# Side-chain replacements in a nanobody against an MmyB-like regulator

The target was the MmyB-like transcription regulator ligand binding domain-containing protein from Actinoplanes.

Target sequence: MPFTSFPIPATLDRPEQEGVSTMERDRVGPLLVRLVERLSDHPAIVFSRSGEVLLRTRSAAVLLAEHRLTEVGVTPGSGLRRYQHTLLGELELHRHVLVDPDEHQVLLFFTTVPGSASDEKLRRLM

Starting nanobody, numbered sequentially along the chain: DVQLQESGGGLVQAGGSLRLSCAASGSISRFLMMGWWRQAPGKEREFVARILSSGSTYLADSVKGRFTISIDSAENTLALQMNRLKPEDTAVYYCFAINSERYWGQGTQVTVSS

Co-folded model of the target and the binder:
Amino acid sequence: MPFTSFPIPATLDRPEQEGVSTMERDRVGPLLVRLVERLSDHPAIVFSRSGEVLLRTRSAAVLLAEHRLTEVGVTPGSGLRRYQHTLLGELELHRHVLVDPDEHQVLLFFTTVPGSASDEKLRRLM
Amino acid sequence: DVQLQESGGGLVQAGGSLRLSCAASGSISRFLMMGWWRQAPGKEREFVARILSSGSTYLADSVKGRFTISIDSAENTLALQMNRLKPEDTAVYYCFAINSERYWGQGTQVTVSS
Repeated sequence: MPFTSFPIPATLDRPEQEGVSTMERDRVGPLLVRLVERLSDHPAIVFSRSGEVLLRTRSAAVLLAEHRLTEVGVTPGSGLRRYQHTLLGELELHRHVLVDPDEHQVLLFFTTVPGSASDEKLRRLM
Repeated sequence: DVQLQESGGGLVQAGGSLRLSCAASGSISRFLMMGWWRQAPGKEREFVARILSSGSTYLADSVKGRFTISIDSAENTLALQMNRLKPEDTAVYYCFAINSERYWGQGTQVTVSS
């Protein structure tokens, strides 16, 4: 494997406990920390301005670990993206990306259509 | 599996320009974020620039106004246009990409001579 020679602090990206830990909250800016607290039941990740992971909810850590989620298409006209998940099979998720204007941190989170098959599958991770 | 490959590095005189490219296996539209870090000999790595799938960019203060980051959808590549290069920009430049995980290229050398 001719990759990974660059010393990036990947170990700072380790999944933490469910919700926002005190240590991770200290690094997340005030806008996004409040939003993630409301999203603790959803897959969510906060990245620093440079792409370092500052926070990962438990469901994000489980859903996204080890390349388990692969985007395979988009459902036209709906904003839904289609994914293949190694454990859950096909999922249709809304992918949301929000940028903090002051800290330039990036919140990525996923939601489902309530009552959908994907909703049922995702609830099993929460 | 994701593989990233940088190209476009080389030797250039101070004040000159270079354009780096990063190609990915598969479509780059799947990535939330792509960008560049660099590392000069004996120094810690330094963030250079990133671009989100929305087109939103952020550049380090040391390169603002001189570097531009962009995605070329037709070529399926990430690009870094580097203008008014200085000897301080001499480094190995690494492409990175993020979807659910973070991926790195192997790097391309940029050398800026006085």

All structures and binding effects described here came from computation rather than measurement.

## Aspartate for Leu32, serine for Tyr58

The first mutant had aspartate in place of Leu32 in the binder's CDR1 and serine in place of Tyr58 in CDR2. Leu32 had rested on the target's Phe47, Val97 and Leu108, while Tyr58 lay against Arg49 and His104, hydrogen-bonding to the arginine. Should both replacements be made, the prediction ran, recognition of the target would continue essentially unaltered.

In a shifted pose, Asp32 kept Val97 and formed a salt bridge with target Arg95, and Ser58 hydrogen-bonded to Arg49 and His104. New polar contacts may have offset the lost packing. The starting design remained the reference, the best design so far.

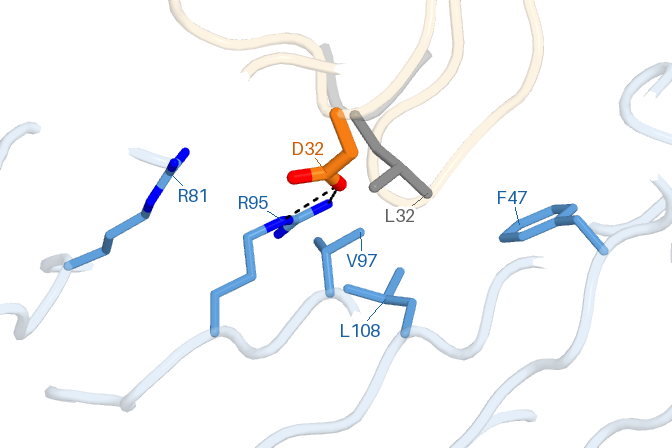
Aspartate in place of Leu32, with the old side chain gray, the new one orange, and target Phe47, Arg81, Arg95, Val97 and Leu108 blue. The close-ups each come from a single predicted structure, whose polar contacts are dashed; the description keeps to bonds found in a majority of the models.

## Aspartate for Ile98

Aspartate in place of Ile98 altered a CDR3 residue that lay against target Phe47 and Gly51. This mutant's predicted affinity sank below that of the reference, which was kept. Asp98 lost the aromatic ring and only grazed Gly51, suggesting that a charged group suited this nonpolar spot poorly.

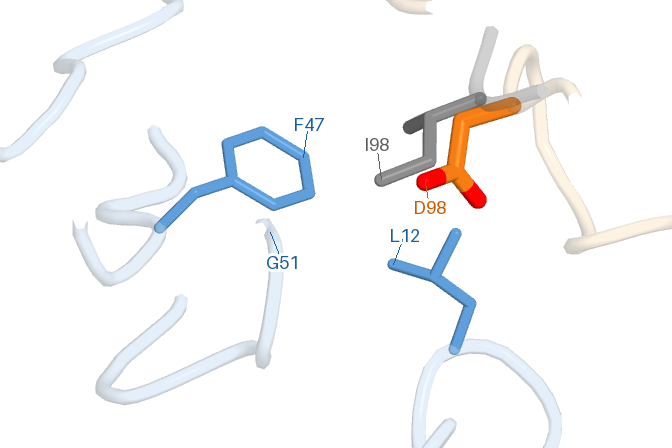
Aspartate in place of Ile98, with target Leu12, Phe47 and Gly51.

## Tyrosine for Leu52, threonine for Glu101

This mutant carried tyrosine in place of Leu52, which touched target Val106 from CDR2, and threonine in place of Glu101, a CDR3 residue that met target His67 and bonded to its backbone. Introducing the pair was predicted to lower binding sharply. No reliable pose emerged to show which replacement was responsible, and both were dropped.

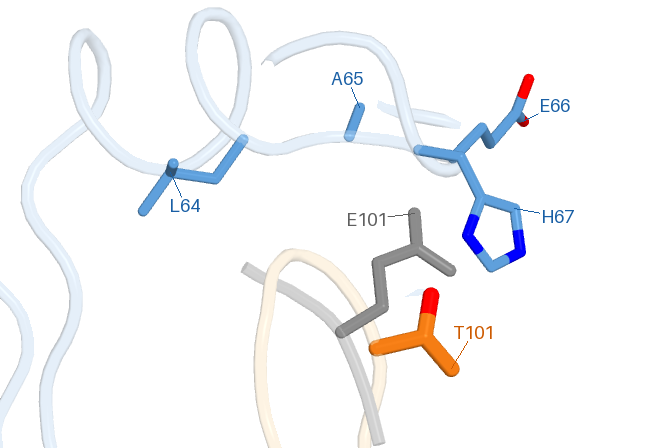
Threonine in place of Glu101, with target Leu64, Ala65, Glu66 and His67.

## Phenylalanine for Leu52

Phenylalanine in place of Leu52 changed only the residue facing target Val106. With it introduced, computed affinity fell steeply, so leucine stayed. The complex could not be modelled with confidence, but a rigid ring may have been too bulky for the space that leucine filled.

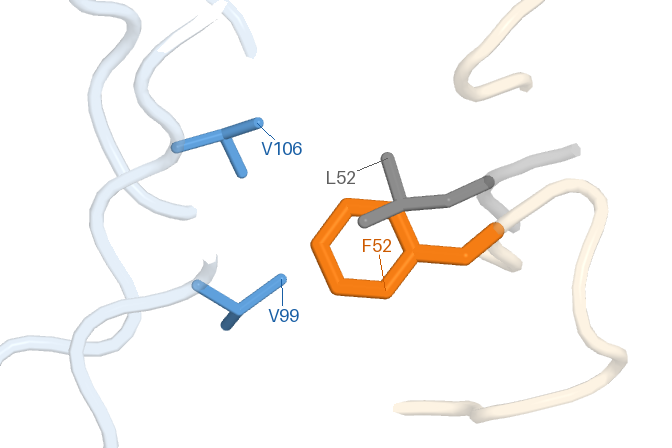
Phenylalanine in place of Leu52, with target Val99 and Val106.

## Glycine for Phe31, arginine for Tyr58

Glycine in place of Phe31, which brushed target Arg95 from CDR1, came with arginine in place of Tyr58, the partner of target Arg49 and His104. Recognition was expected to deteriorate greatly should both be made, and neither was kept. There was no dependable pose to explain this. Arginine might have repelled Arg49, or glycine might have loosened the loop.

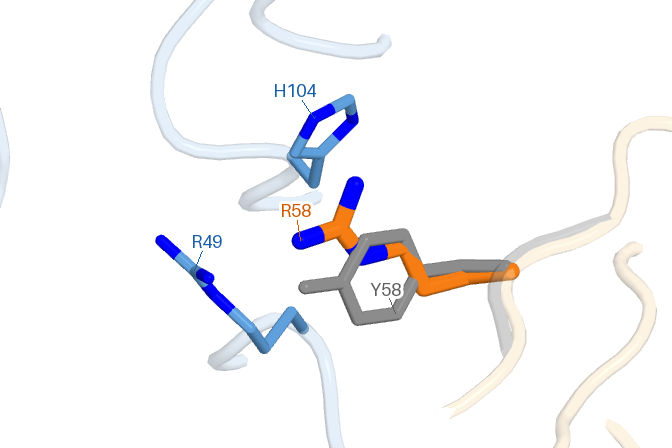
Arginine in place of Tyr58, laid onto the reference's pose, with target Arg49 and His104.

## Threonine for Met33

Threonine in place of Met33 shortened a CDR1 side chain that rested on target Gly51. The mutant's predicted affinity sank far below the reference's, and methionine stayed. The binding geometry was uncertain, although a short, branched threonine plausibly could not match the reach of a flexible methionine.

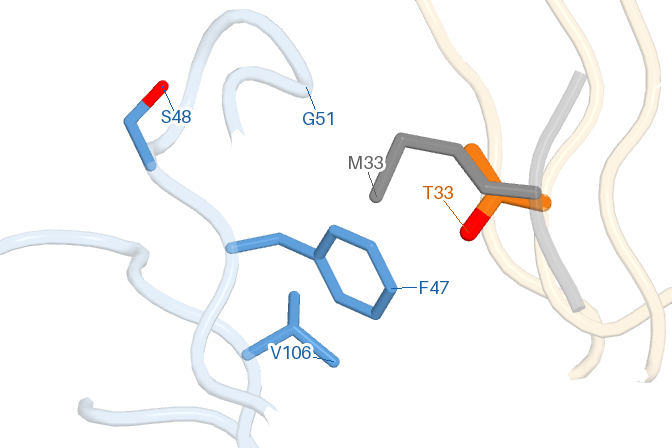
Threonine in place of Met33, with target Phe47, Ser48, Gly51 and Val106.

## Tyrosine for Phe31 and Leu52

The binder next received tyrosine in place of both Phe31, at the fringe of target Arg95, and Leu52, against target Val106. Introducing them lowered modelled binding severely, and both were discarded. No trustworthy pose resulted, but the loss fitted the idea that position 52 lacked room for a ring.

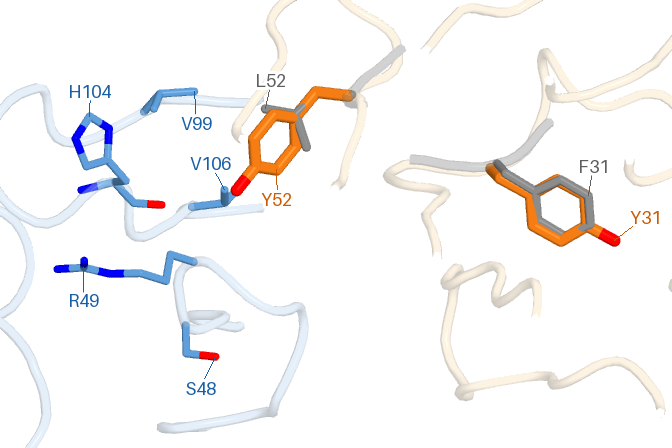
Tyrosine in place of Leu52 and Phe31, laid onto the reference's pose, with target Arg49, Val99, His104 and Val106.

## Phenylalanine for Leu32, tyrosine for Leu52

Phenylalanine in place of Leu32 accompanied tyrosine in place of Leu52. The former leucine had touched target Phe47, Val97 and Leu108, and the latter Val106. With both introduced, predicted affinity fell a long way, and the reference stood. The pose was again unresolved. Since every mutant with a ring at 52 had fared similarly, this said little about Phe32.

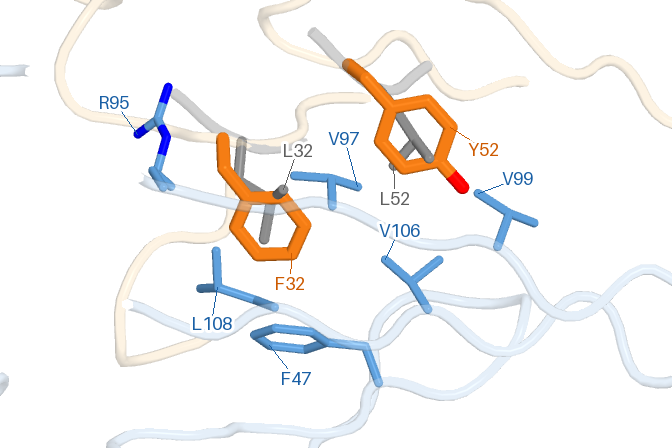
Phenylalanine in place of Leu32 and tyrosine in place of Leu52, with target Phe47, Val97, Val99, Val106 and Leu108.

## Glutamate for Ser100

Glutamate in place of Ser100 lengthened and charged a CDR3 residue that touched target Leu64. Should this replacement be made, recognition was predicted to improve.

As the pose adjusted, Glu100 formed a salt bridge with target Arg95 and lay along Leu64, Leu108 and Phe110. Glutamate offers a short nonpolar stem with a charged tip, which probably suited an arginine surrounded by hydrophobic residues well enough to outweigh the nearby negative charge of target Glu71. This mutant became the reference.

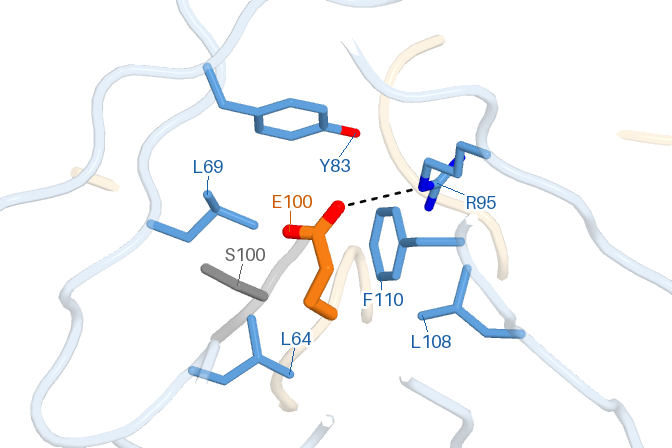
Glutamate in place of Ser100, with target Leu64, Leu69, Tyr83, Arg95, Leu108 and Phe110.

## Phenylalanine for Leu32, tryptophan for Tyr58

Phenylalanine in place of Leu32, which now touched target Val97 and Leu108, was combined with tryptophan in place of Tyr58, beside target Arg49 and His104. The mutant's computed affinity rose above the reference's.

Phe32 spread across target Phe47, Val97, Val106 and Leu108, while Trp58 kept the tyrosine's packing but lost its hydrogen bond. Fuller coverage of the hydrophobic strand surface was a plausible cause, though neither replacement was tested alone. Both joined Glu100 in the new reference.

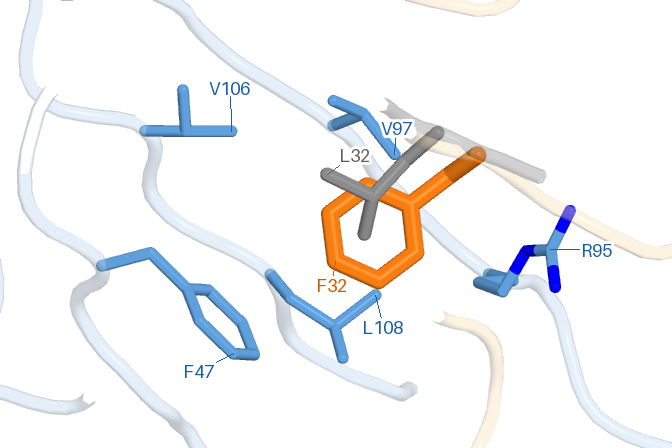
Phenylalanine in place of Leu32, with target Phe47, Arg95, Val97, Val106 and Leu108.

## Serine for Glu100, glutamine for Arg102

This CDR3 mutant had serine in place of Glu100 and glutamine in place of Arg102. Glu100 had paired with target Arg95, hydrogen-bonded to Tyr83 and touched Leu64 and Leu69. Arg102 had paired with target Asp13 and bonded to the Gly51 backbone. Introducing the two was predicted to lower binding.

Only hydrogen bonds to the target's backbone remained, from Ser100 to Leu69 and from Gln102 to Gly51. Losing the salt bridges and packing probably explained the decline, and the reference was retained.

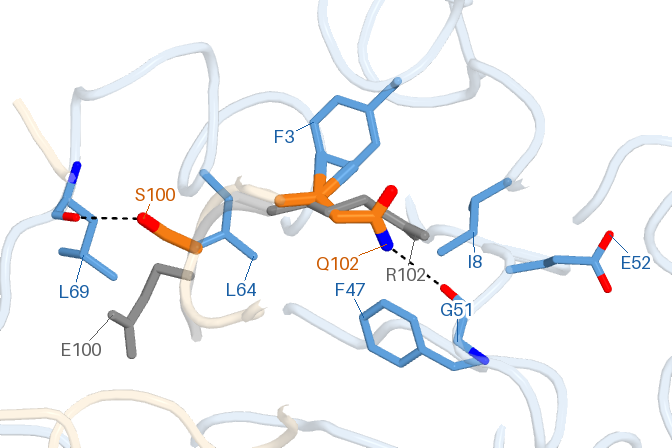
Serine in place of Glu100 and glutamine in place of Arg102, with target Phe47, Gly51, Glu52, Leu64 and Leu69.

## Leucine for Asn99

Leucine in place of Asn99 changed a CDR3 residue that only skimmed target Arg95 and Leu108. With it introduced, modelled affinity fell sharply, so asparagine stayed.

Leu99 found no lasting contact, the pose moved, and binder Arg50 lost its hydrogen bond to the backbone of target His104. Asparagine's own faint contacts could not explain so large an effect, but it may have supported the loop's shape.

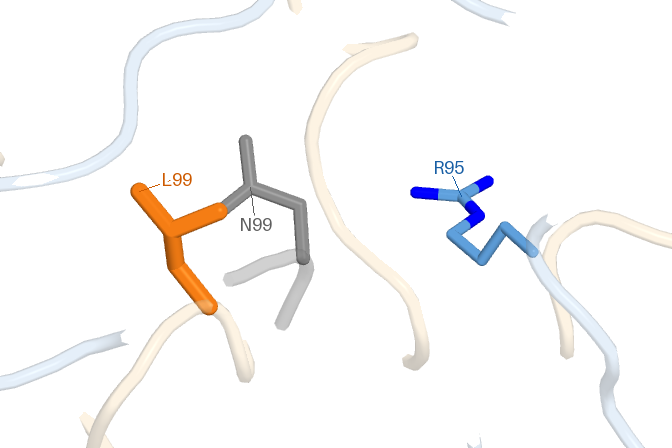
Leucine in place of Asn99, with target Arg95.

## Leucine for Arg30 and Ile98

This mutant placed leucine at both Arg30 and Ile98. Arg30, in CDR1, had leaned on target Glu71 and bonded through its own backbone to Arg95, while Ile98 touched target Phe47. Should both be replaced, recognition was expected to deteriorate.

Leu30 kept the backbone bond but lost Glu71, and Leu98 still met Phe47 in a shifted pose. These contacts did not clearly account for the loss, and neither leucine was carried forward.

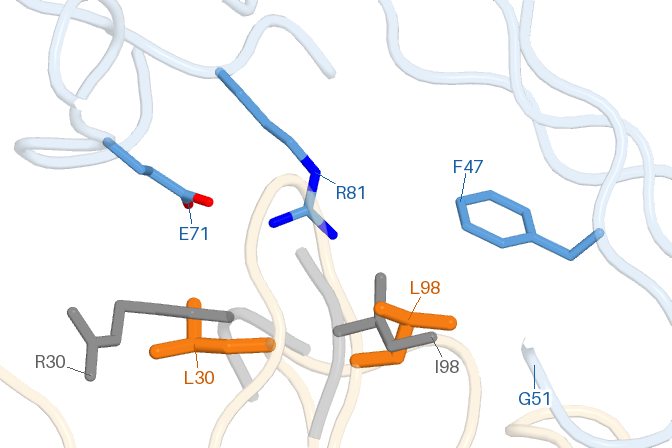
Leucine in place of Arg30 and Ile98, with target Phe47, Gly51, Glu71 and Arg81.

## Tyrosine for Arg30, glutamine for Phe32

Tyrosine in place of Arg30, next to target Glu71 and Arg95, came with glutamine in place of Phe32, which covered the target's hydrophobic strands. The mutant's predicted affinity sank far below the reference's, and it was set aside.

Tyr30 merely brushed Arg95, without the backbone bond, and Gln32 scarcely reached Arg95 and Val97. Losing the ring's packing with no salt bridge in return was a likely cause, though tyrosine may have contributed.

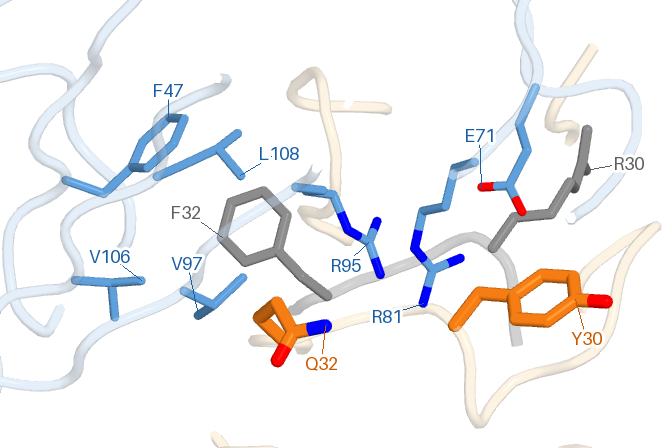
Glutamine in place of Phe32 and tyrosine in place of Arg30, with target Phe47, Glu71, Arg95, Val97, Val106 and Leu108.

## Methionine for Phe31 and Phe32

Methionine went in place of both Phe31, which grazed target Arg95, and Phe32, which lay on target Phe47, Val97, Val106 and Leu108. Introducing them lowered computed binding, and both rings stayed.

Met31 made no stable contact, and Met32 missed Leu108. A flexible chain may have covered this surface less well than a flat ring, although the effects of the two replacements could not be separated.

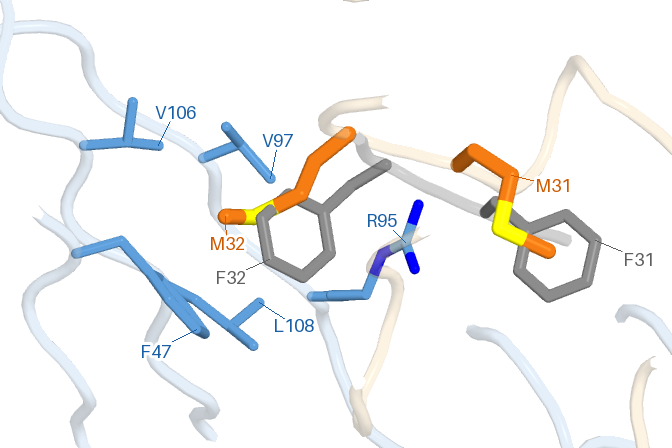
Methionine in place of Phe32 and Phe31, with target Phe47, Arg95, Val97, Val106 and Leu108.

## Tyrosine for Phe96, histidine for Arg102

Tyrosine in place of Phe96, which lightly touched target Ser50 from the base of CDR3, was paired with histidine in place of Arg102, the partner of target Asp13 and Gly51. With both introduced, predicted affinity held about steady.

Tyr96 bonded to the Ser50 backbone and met target Phe6. His102 gave up the salt bridge but kept the Gly51 bond and settled against target Phe6 and Phe47. Gains and losses apparently balanced, and the reference was unchanged.

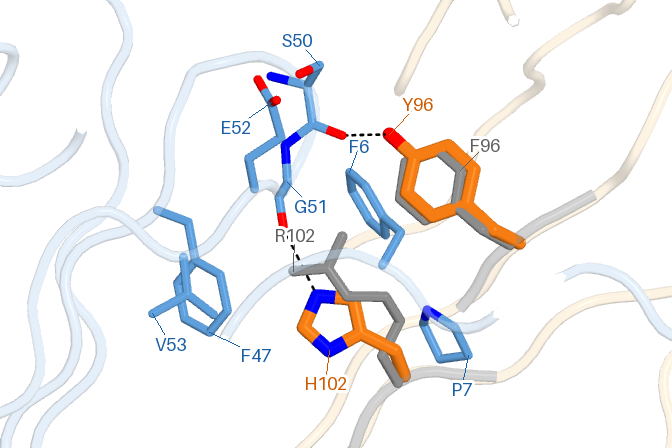
Histidine in place of Arg102 and tyrosine in place of Phe96, with target Phe6, Phe47, Ser50 and Gly51.

## Tyrosine for Phe96

Tyrosine in place of Phe96, near target Ser50, was then tried alone. Should only this replacement be made, recognition was predicted to deteriorate, so it was not adopted.

Tyr96 again bonded to the Ser50 backbone but no longer met Phe6. The bond may not have repaid the cost of removing water from the hydroxyl, and the comparison suggested that His102 had compensated in the preceding mutant.

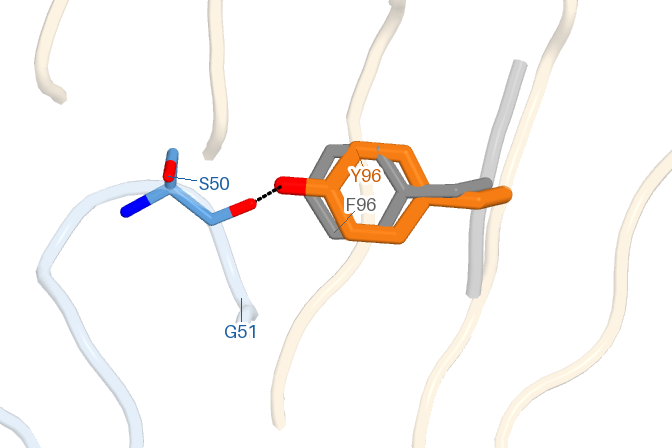
Tyrosine in place of Phe96, with target Ser50 and Gly51.

## Aspartate for Ser29

Aspartate in place of Ser29 added a charge where CDR1 faintly contacted target Arg81 and Arg95. The mutant's modelled affinity stayed roughly level with that of the reference, which was kept. Asp29 remained just as peripheral, probably too distant or exposed to pair with either arginine.

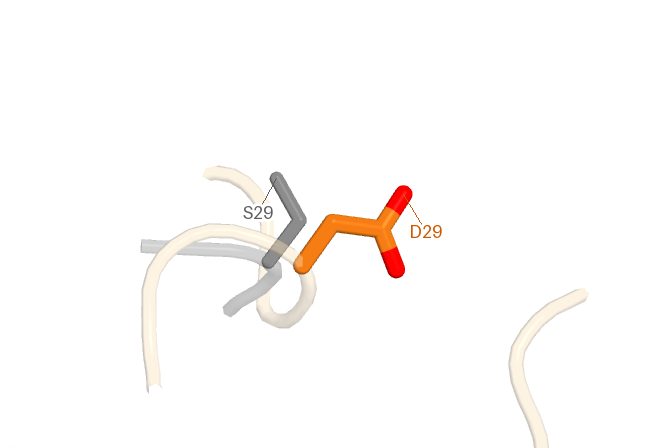
Aspartate in place of Ser29, with no target residue near enough to be drawn.

## Serine for Arg30, tyrosine for Trp58

Serine in place of Arg30, which contacted target Glu71 and Arg95, came with tyrosine in place of Trp58, which rested on target Arg49 and His104. Introducing the pair was predicted to raise binding.

Ser30 preserved the backbone bond to Arg95, and Tyr58 recovered its hydrogen bond to Arg49. As the pose shifted, binder Phe32 reached target Arg95, Leu52 reached Val99, and Glu101 moved from His67 to Arg68. The restored bond may have helped, as may a small, uncharged residue near the target's arginines, but neither effect was isolated. Both replacements were carried forward.

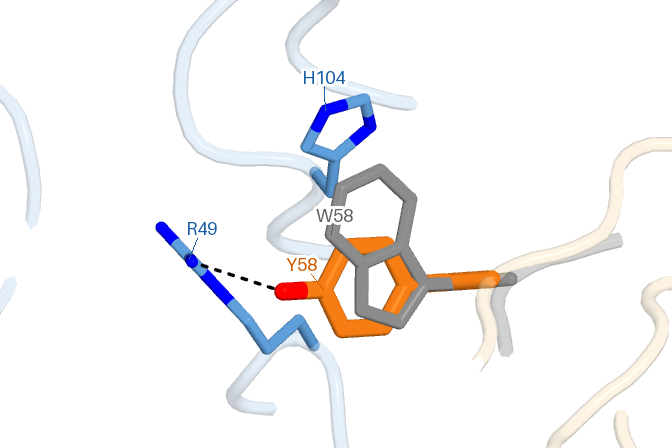
Tyrosine in place of Trp58, with target Arg49 and His104.

## The resulting nanobody

That mutant was the best overall and was predicted to bind far better than the start, through a confidently modelled interface. It carried serine in place of Arg30, phenylalanine in place of Leu32 and glutamate in place of Ser100, with position 58 back at tyrosine.

Final sequence: DVQLQESGGGLVQAGGSLRLSCAASGSISSFFMMGWWRQAPGKEREFVARILSSGSTYLADSVKGRFTISIDSAENTLALQMNRLKPEDTAVYYCFAINEERYWGQGTQVTVSS

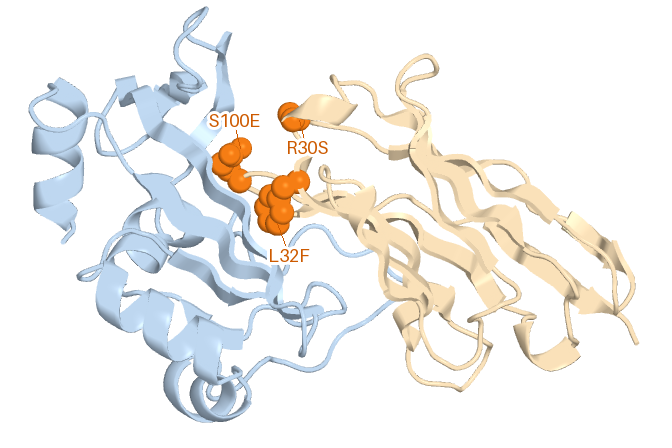
The whole final complex, with the target pale blue, the binder pale orange and the side chains that differ from the start as orange spheres.

## What this target wants from a binder

The predictions favored hydrophobic cover for the target's Phe47, Val97, Val99, Val106 and Leu108, supplied by the binder's aromatic Phe32, flexible Met33 and aliphatic Leu52 and Ile98. Beside that surface they favored glutamate at binder position 100, paired with target Arg95, which was the only gain traced to a single replacement.

Around this core, the preferred design held target Arg49 and His104 with Tyr58, paired Glu101 with target Arg68, and bonded to the target's backbone through Arg50 and Arg102. Binder position 30 used its own backbone to reach Arg95, so a small serine sufficed.

The predictions argued against a ring at binder position 52, threonine at 33, aspartate at 98, leucine at 99 and tyrosine alone at 96. Mutants that gave up Phe32 also lost ground, though each carried a second replacement. In general, the models favored polar contacts that added to the hydrophobic packing, while trading that packing for them at best broke even.